Designing a minibinder for a cyanobacterial JAB domain

This site asks a binder to cover exposed hydrophobic side chains while satisfying the polar groups between them. It lies on a JAB domain-containing protein from Cyanophyceae, and the starting design is a 65-residue helical minibinder. Every structure and outcome here is computed, and no binding has been measured.

Target: MLLNHSIVKSELAQDFSPGYLWAGNGIFRSVSRTEFNATIAHSLVTTPGLTKLSPNFELLVPQVPQDKVKGIIDRINQYPNLEQLFYLYWRGAGWEVICPEQECTPTSCISLEQHPEPAAIEIHSHGSMGAFFSSTDNREENGCRISTVIGRSKGQLEIVSRVCAHGLFLDVASDQVYQNINSYCRHVIPF

Starting binder: SEKEVEANKAKLQKLVAKYIKDNPEKGVTPEEGEQFVSTLKPDDLLEYSAETLAQPFINTVNAFQ

This is the structural model for those sequences.
């Protein structure tokens, strides 16, 4: 079944209403929430005559401040062999970090709390494993949010972030989201 | 002009119908082809040839199988 959609008129999306965009380089999904706008590639295919669209991510609220970032890093370092889970909510005047009551293993973390609204950002750590998104992460990330993994390789913290929306993914640089993250983590090229 | 829009739209309808007929394994109905054509704006029909506009339909069919 075909969905509502429109032909791209500029290289950067101007309308982030939910839907699809036909561009010279493919089909894109547009998404918007309070905290960010994104245009994410659904399918790449060349169509001569149409305007090409650049995938885009725009954070619409302040970055997660350094004191909150440090708090997350400190907790991850307190539990270096377990996964840890964090939810981040924009509360209009600032970010709230919630570390829910959770069951943690070296390879999983499951919240024991119910959260009535979806977080704008979910972070999980990988214990002693590097930063990457697993196939399980891909299957489970079906909402609309920023997802971040913090891992460890050879004693150094690593970070990778992406926007997920409706089963589609757009890699984003973690320093677009987290203030001063380079002081704590090396970025991983998603591959 | 309205006459140019309707002429290009009729040409596009024929191209979409031919694609559907030639690709029965794609599982697209004539009604879905007509719906695609109806979502295009008059400005799109003035700006782009029917051949160019048929390609978004083909791309959508392939993307959502």
């Amino acid at each position: 079944m075909l969905l509502n959609h429109s032909i791209v008129k500029s290289e950067l999306a101007q309308d982030f209403s939910p839907g699809y965009l036909w561009a010279g380089n493919g089909i894109f999904r547009s998404v918007s929430r309070t905290e960010f706008n994104a245009t994410i590639a659904h399918s790449l295919v060349t169509t001569p005559g149409l305007t090409k669209l650049s995938p885009n991510f725009e954070l619409l609220v302040p970055q997660v401040p350094q004191d909150k970032v440090k708090g997350i890093i400190d907790r991850i370092n307190q539990y270096p062999n377990l996964e840890q889970l964090f939810y981040l909510y924009w509360r209009g005047a600032g970010w709230e970090v919630i570390c829910p009551e959770q069951e943690c293993t070296p390879t999983s973390c499951i919240s024991l709390e119910q959260h009535p609204e979806p977080a704008a950002i979910e972070i999980h750590s990988h214990g002693s494993m590097g930063a990457f998104f697993s196939s399980t992460d891909n299957r489970e990330e079906n909402g609309c949010r920023i997802s971040t993994v913090i891992g460890r390789s050879k004693g150094q913290l690593e970070i990778v972030s992406r926007v997920c929306a409706h089963g589609l993914f757009l890699d984003v640089a973690s320093d677009q989201v987290y203030q001063n993250i380079n002081s704590y983590c090396r970025h991983v090229i998603p591959f | 002009s309205e006459k140019e829009v309707e002429a290009n739209k009729a040409k596009l309808q024929k191209l979409v119908a031919k694609y559907i007929k030639d690709n029965p394994e794609k599982g697209v109905t004539p009604e879905e082809g007509e719906q695609f054509v109806s979502t295009l704006k008059p400005d799109d029909l003035l700006e782009y040839s029917a051949e160019t506009l048929a390609q978004p339909f083909i791309n959508t069919v392939n993307a959502f199988q």

The target's strands present I7, Y20, W22, I27 and H42, and its loops add K9, V45, T47 and L50. Much of the binder's contact comes from helix 4, while helix 3 supplies acidic side chains. Swaps are always in the binder, and each mutant is compared with its parent, the best design so far.

The first mutant, N59->L with T60->A, comes out far behind in the prediction. In the parent, these helix 4 residues hydrogen-bond to target T47 and W22 respectively, and N59 also rests on target I27 and V45. Neither new side chain can hydrogen-bond, which may be why the mutant has no reliable placement.

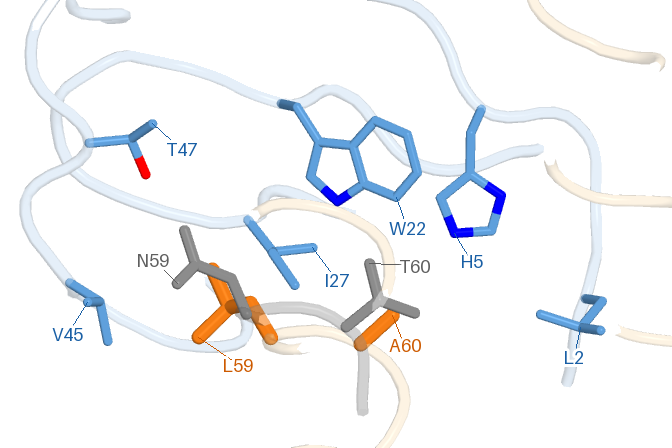
N59->L and T60->A near target W22, I27, V45 and T47, with old side chains gray, new ones orange and target residues blue. Only one of the repeated predictions is pictured each time, with dashes for its possible hydrogen bonds; the text follows the consensus of the predictions, so the two can differ.

P56->F with T60->V falls behind. Binder P56, in helix 4, lies against target W22 and L50. Phenylalanine adds considerable bulk there, while valine keeps threonine's shape but lacks the hydroxyl that bonds to W22. The model is unsure how this mutant docks, and either swap could be responsible.

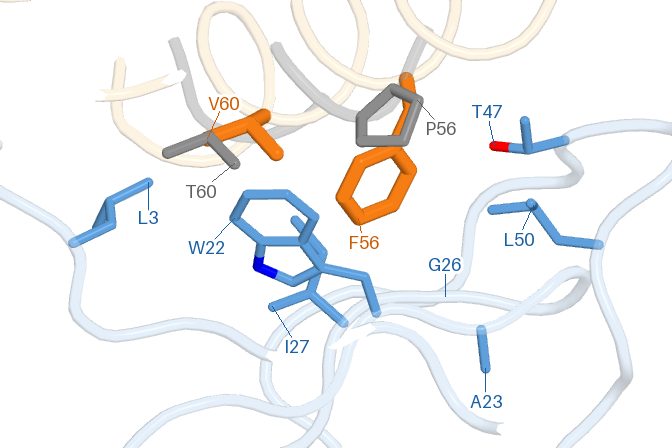
P56->F and T60->V beside target W22, I27, T47 and L50.

Combining Y48->F, T52->Q and N59->S puts the design far behind. Binder Y48, in a loop, and T52, in helix 4, both cover target L50 in the parent. Glutamine may be too long and polar for that job, and serine too short to reach target T47, but there is no dependable complex to check against.

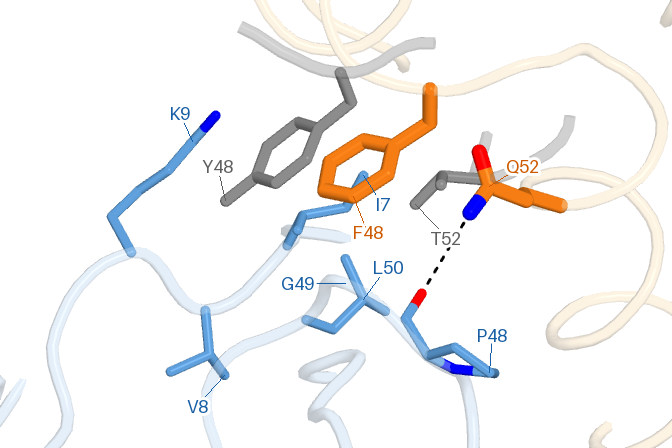
Y48->F and T52->Q near target I7, K9 and L50.

Q55->K with N59->T also lands far behind, with its docking unresolved. Both original helix 4 residues meet target T47. Lysine brings a charge to this loop, and threonine replaces an amide with a shorter, branched group. Losing asparagine's hydrogen-bond geometry is a plausible cost, though N59 never changes alone.

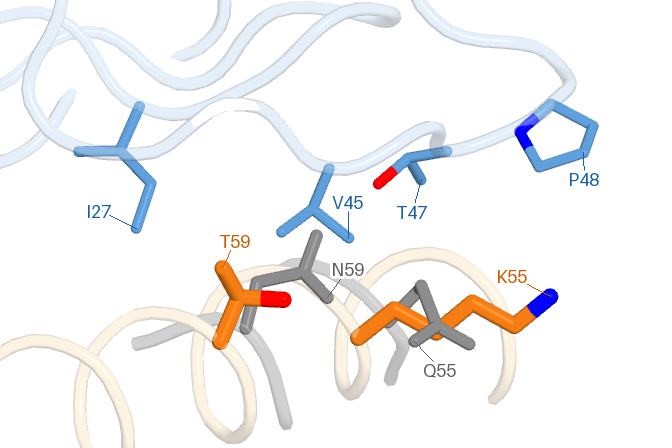
N59->T and Q55->K beside target I27, V45 and T47.

With D44->P and F57->Q, the prediction is far behind the parent. Binder D44 touches target I7 and forms a salt bridge with target K9. Proline removes the charge and may distort helix 3. F57, in helix 4, has no lasting target contact but could support the binder's fold. No convincing binding mode emerges.

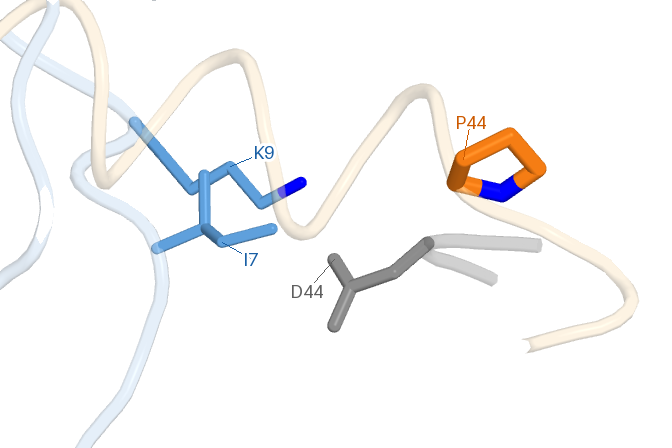
D44->P near target I7 and K9, with the mutant laid onto the parent's pose.

The mutant carrying E32->R, L40->I and Y48->N finishes far behind. E32, in helix 2, only grazes target M1, whereas the loop residues L40 and Y48 cover target I7 and L50. Trading a ring for a small amide probably leaves hydrophobic surface bare, although the placement is too uncertain to confirm it.

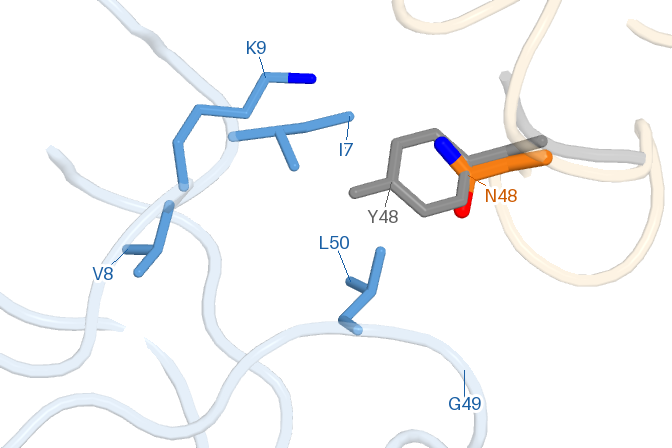
Y48->N near target I7, K9 and L50.

Y48->F with T60->S comes out behind. F48 keeps target L50 and adds target I7 and K9, and S60 preserves the hydrogen bond to target W22. Binder T52 and L53 also pick up target G49 and I7 respectively. These contacts do not explain the setback.

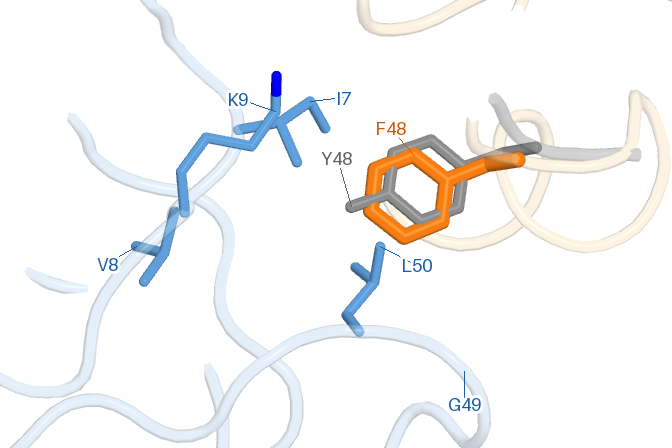
Y48->F beside target I7, K9 and L50.

E47->S with F64->Y trails the parent. Serine in helix 3 gives up the salt bridge to target K9. Near the end of helix 4, tyrosine still meets target H42 but loses phenylalanine's contact with target Y20. Either loss could account for the result.

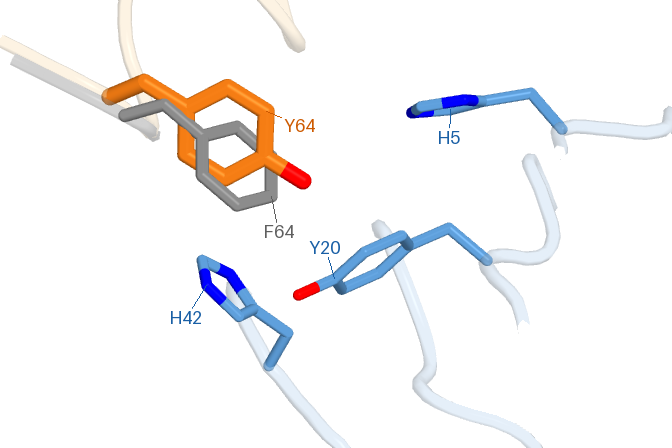
F64->Y near target H5, Y20 and H42.

Pairing Y48->L with P56->W leaves the design far behind, with no trustworthy position on the target. Both original residues lie on target L50, and P56 also meets target W22. Tryptophan may be too large for that space, and leucine may cover less than the tyrosine ring.

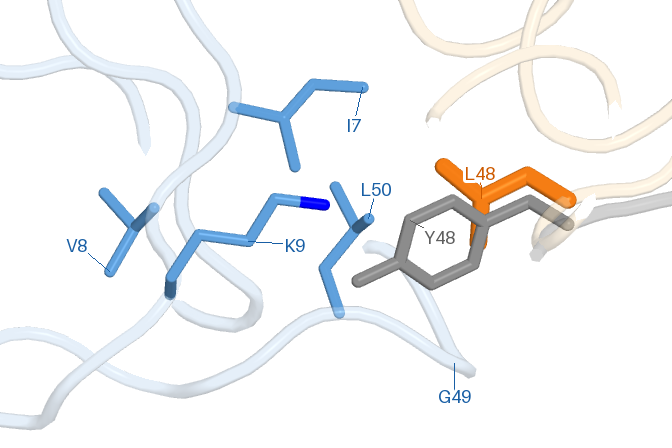
Y48->L near target I7, K9 and L50.

K9->R with P56->L comes out ahead in the prediction. Binder position 9, in helix 1, stays clear of the target. L56 keeps target W22 and L50 and extends to target I7, although binder T52 loses L50. Leucine is the likelier contributor, since it suits this hydrophobic patch and restores a backbone NH to the helix, but the swaps are not tested apart. Both carry forward into the new parent.

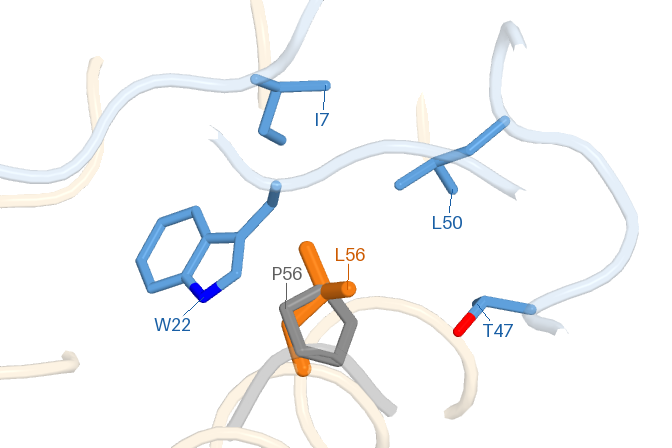
P56->L among target I7, W22, T47 and L50.

F36->W, E47->Q and Y48->F together finish about level, so the parent stays. W36, in helix 2, still lies on target W22, and F48 covers target I7 and L50 as tyrosine now does. Q47 turns the salt bridge with target K9 into a hydrogen bond. Binder T52 regains L50 and N59 bonds to the backbone of target T46, while T60 loses its bond to W22. Gains and losses may cancel.

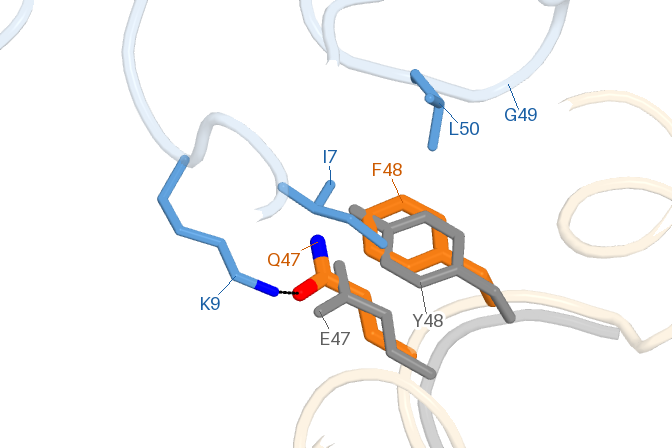
Y48->F and E47->Q beside target I7, K9 and L50.

The combination of F36->S, L56->M and F64->P drops behind. S36 exchanges packing on target W22 for a hydrogen bond to target H5. M56 keeps W22 and L50 but meets target T47 instead of I7. P64 offers a backbone hydrogen bond to target H42 in place of ring contacts with Y20 and H42. New packing by binder F57, N59 and T60 apparently does not make up the difference.

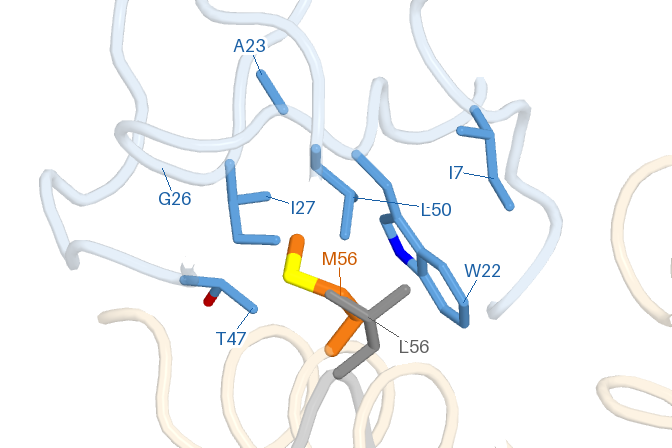
L56->M among target I7, W22, T47 and L50.

E32->M, E47->D and L56->I come out behind as a set. M32 loses the parent's contact with target M1, and the shorter D47 only brushes target K9, without a salt bridge. I56 touches the same target residues as leucine, so the cost may lie in the other swaps, or in isoleucine's poorer fit to a helix.

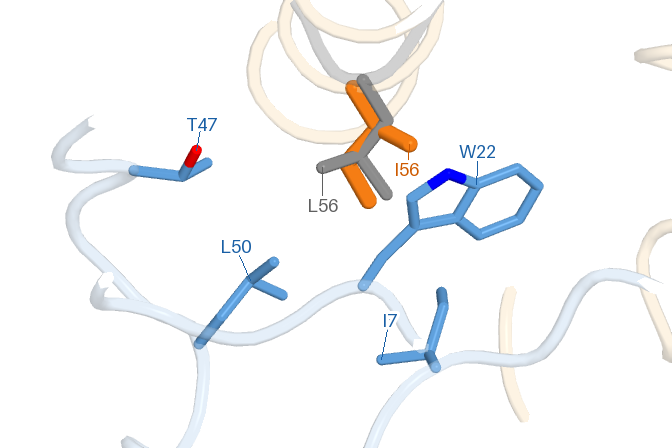
L56->I among target I7, W22, T47 and L50.

A63->L with F64->V ends up far behind. L63, in helix 4, settles against target I27, H42 and S43, which alanine only skims, but V64 no longer holds target Y20 or H42. Binder T60 trades its bond to W22 for contact with target M1, and N59 gains the T46 backbone bond. The added packing seems a poor substitute for the ring at 64.

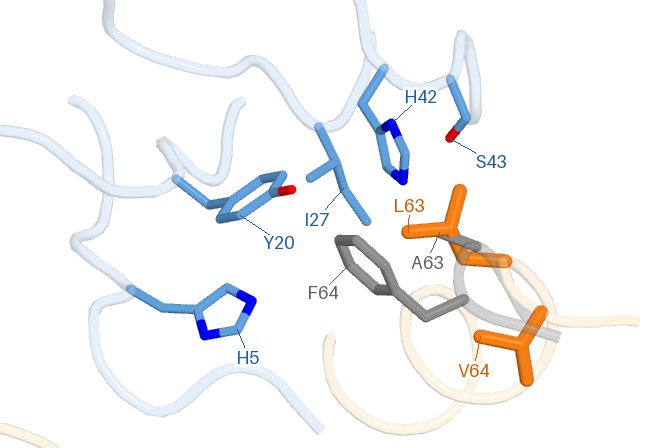
A63->L and F64->V near target Y20, I27, H42 and S43.

T39->I, A54->V and Q55->T move the design ahead in the prediction, and all are kept. In helix 2, I39 lies against target H5 and W22, where threonine has no stable contact. In helix 4, V54 stays off the target and T55 keeps target T47. Binder T52 regains L50, L56 reaches T47, and N59 bonds to the T46 backbone. Isoleucine's hydrophobic cover is a plausible cause, though the credit belongs to the set.

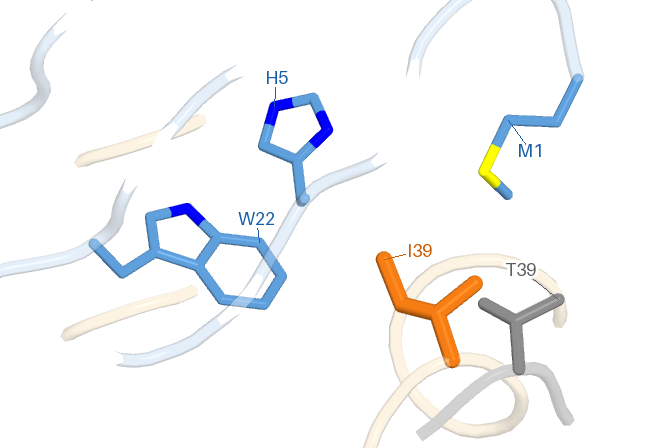
T39->I near target M1, H5 and W22.

The best design overall carries K9->R, T39->I, A54->V, Q55->T and P56->L. It comes out far ahead of the start in the prediction, with a confidently modelled interface.

Final binder: SEKEVEANRAKLQKLVAKYIKDNPEKGVTPEEGEQFVSILKPDDLLEYSAETLVTLFINTVNAFQ

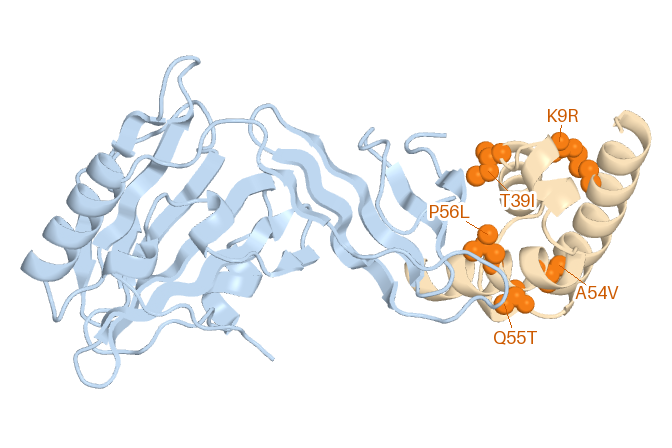
The final complex, with the target pale blue, the binder pale orange and side chains that differ from the start as orange spheres.

The predictions favor a binder that covers target I7, W22 and L50 with well-fitted hydrophobic side chains: leucine at 56, isoleucine at 39, and aromatic rings at 36 and 48. They also favor phenylalanine at 64, against target Y20 and H42. Around this patch, the preferred design uses binder N59 to hydrogen-bond to the target's T46 backbone and T47, T52 and T55 to rest on L50 and T47, and D44 and E47 to pair with target K9. Binder T60 bonds to W22, though one mutant stays level without that bond.

The predictions argue against large rings at 56, replacing N59 or F64, shortening the side chain at 47, proline at 44, and non-aromatic residues at 48. Since every mutant combines swaps, these are tendencies rather than isolated effects, and extra contacts alone do not ensure better predicted binding.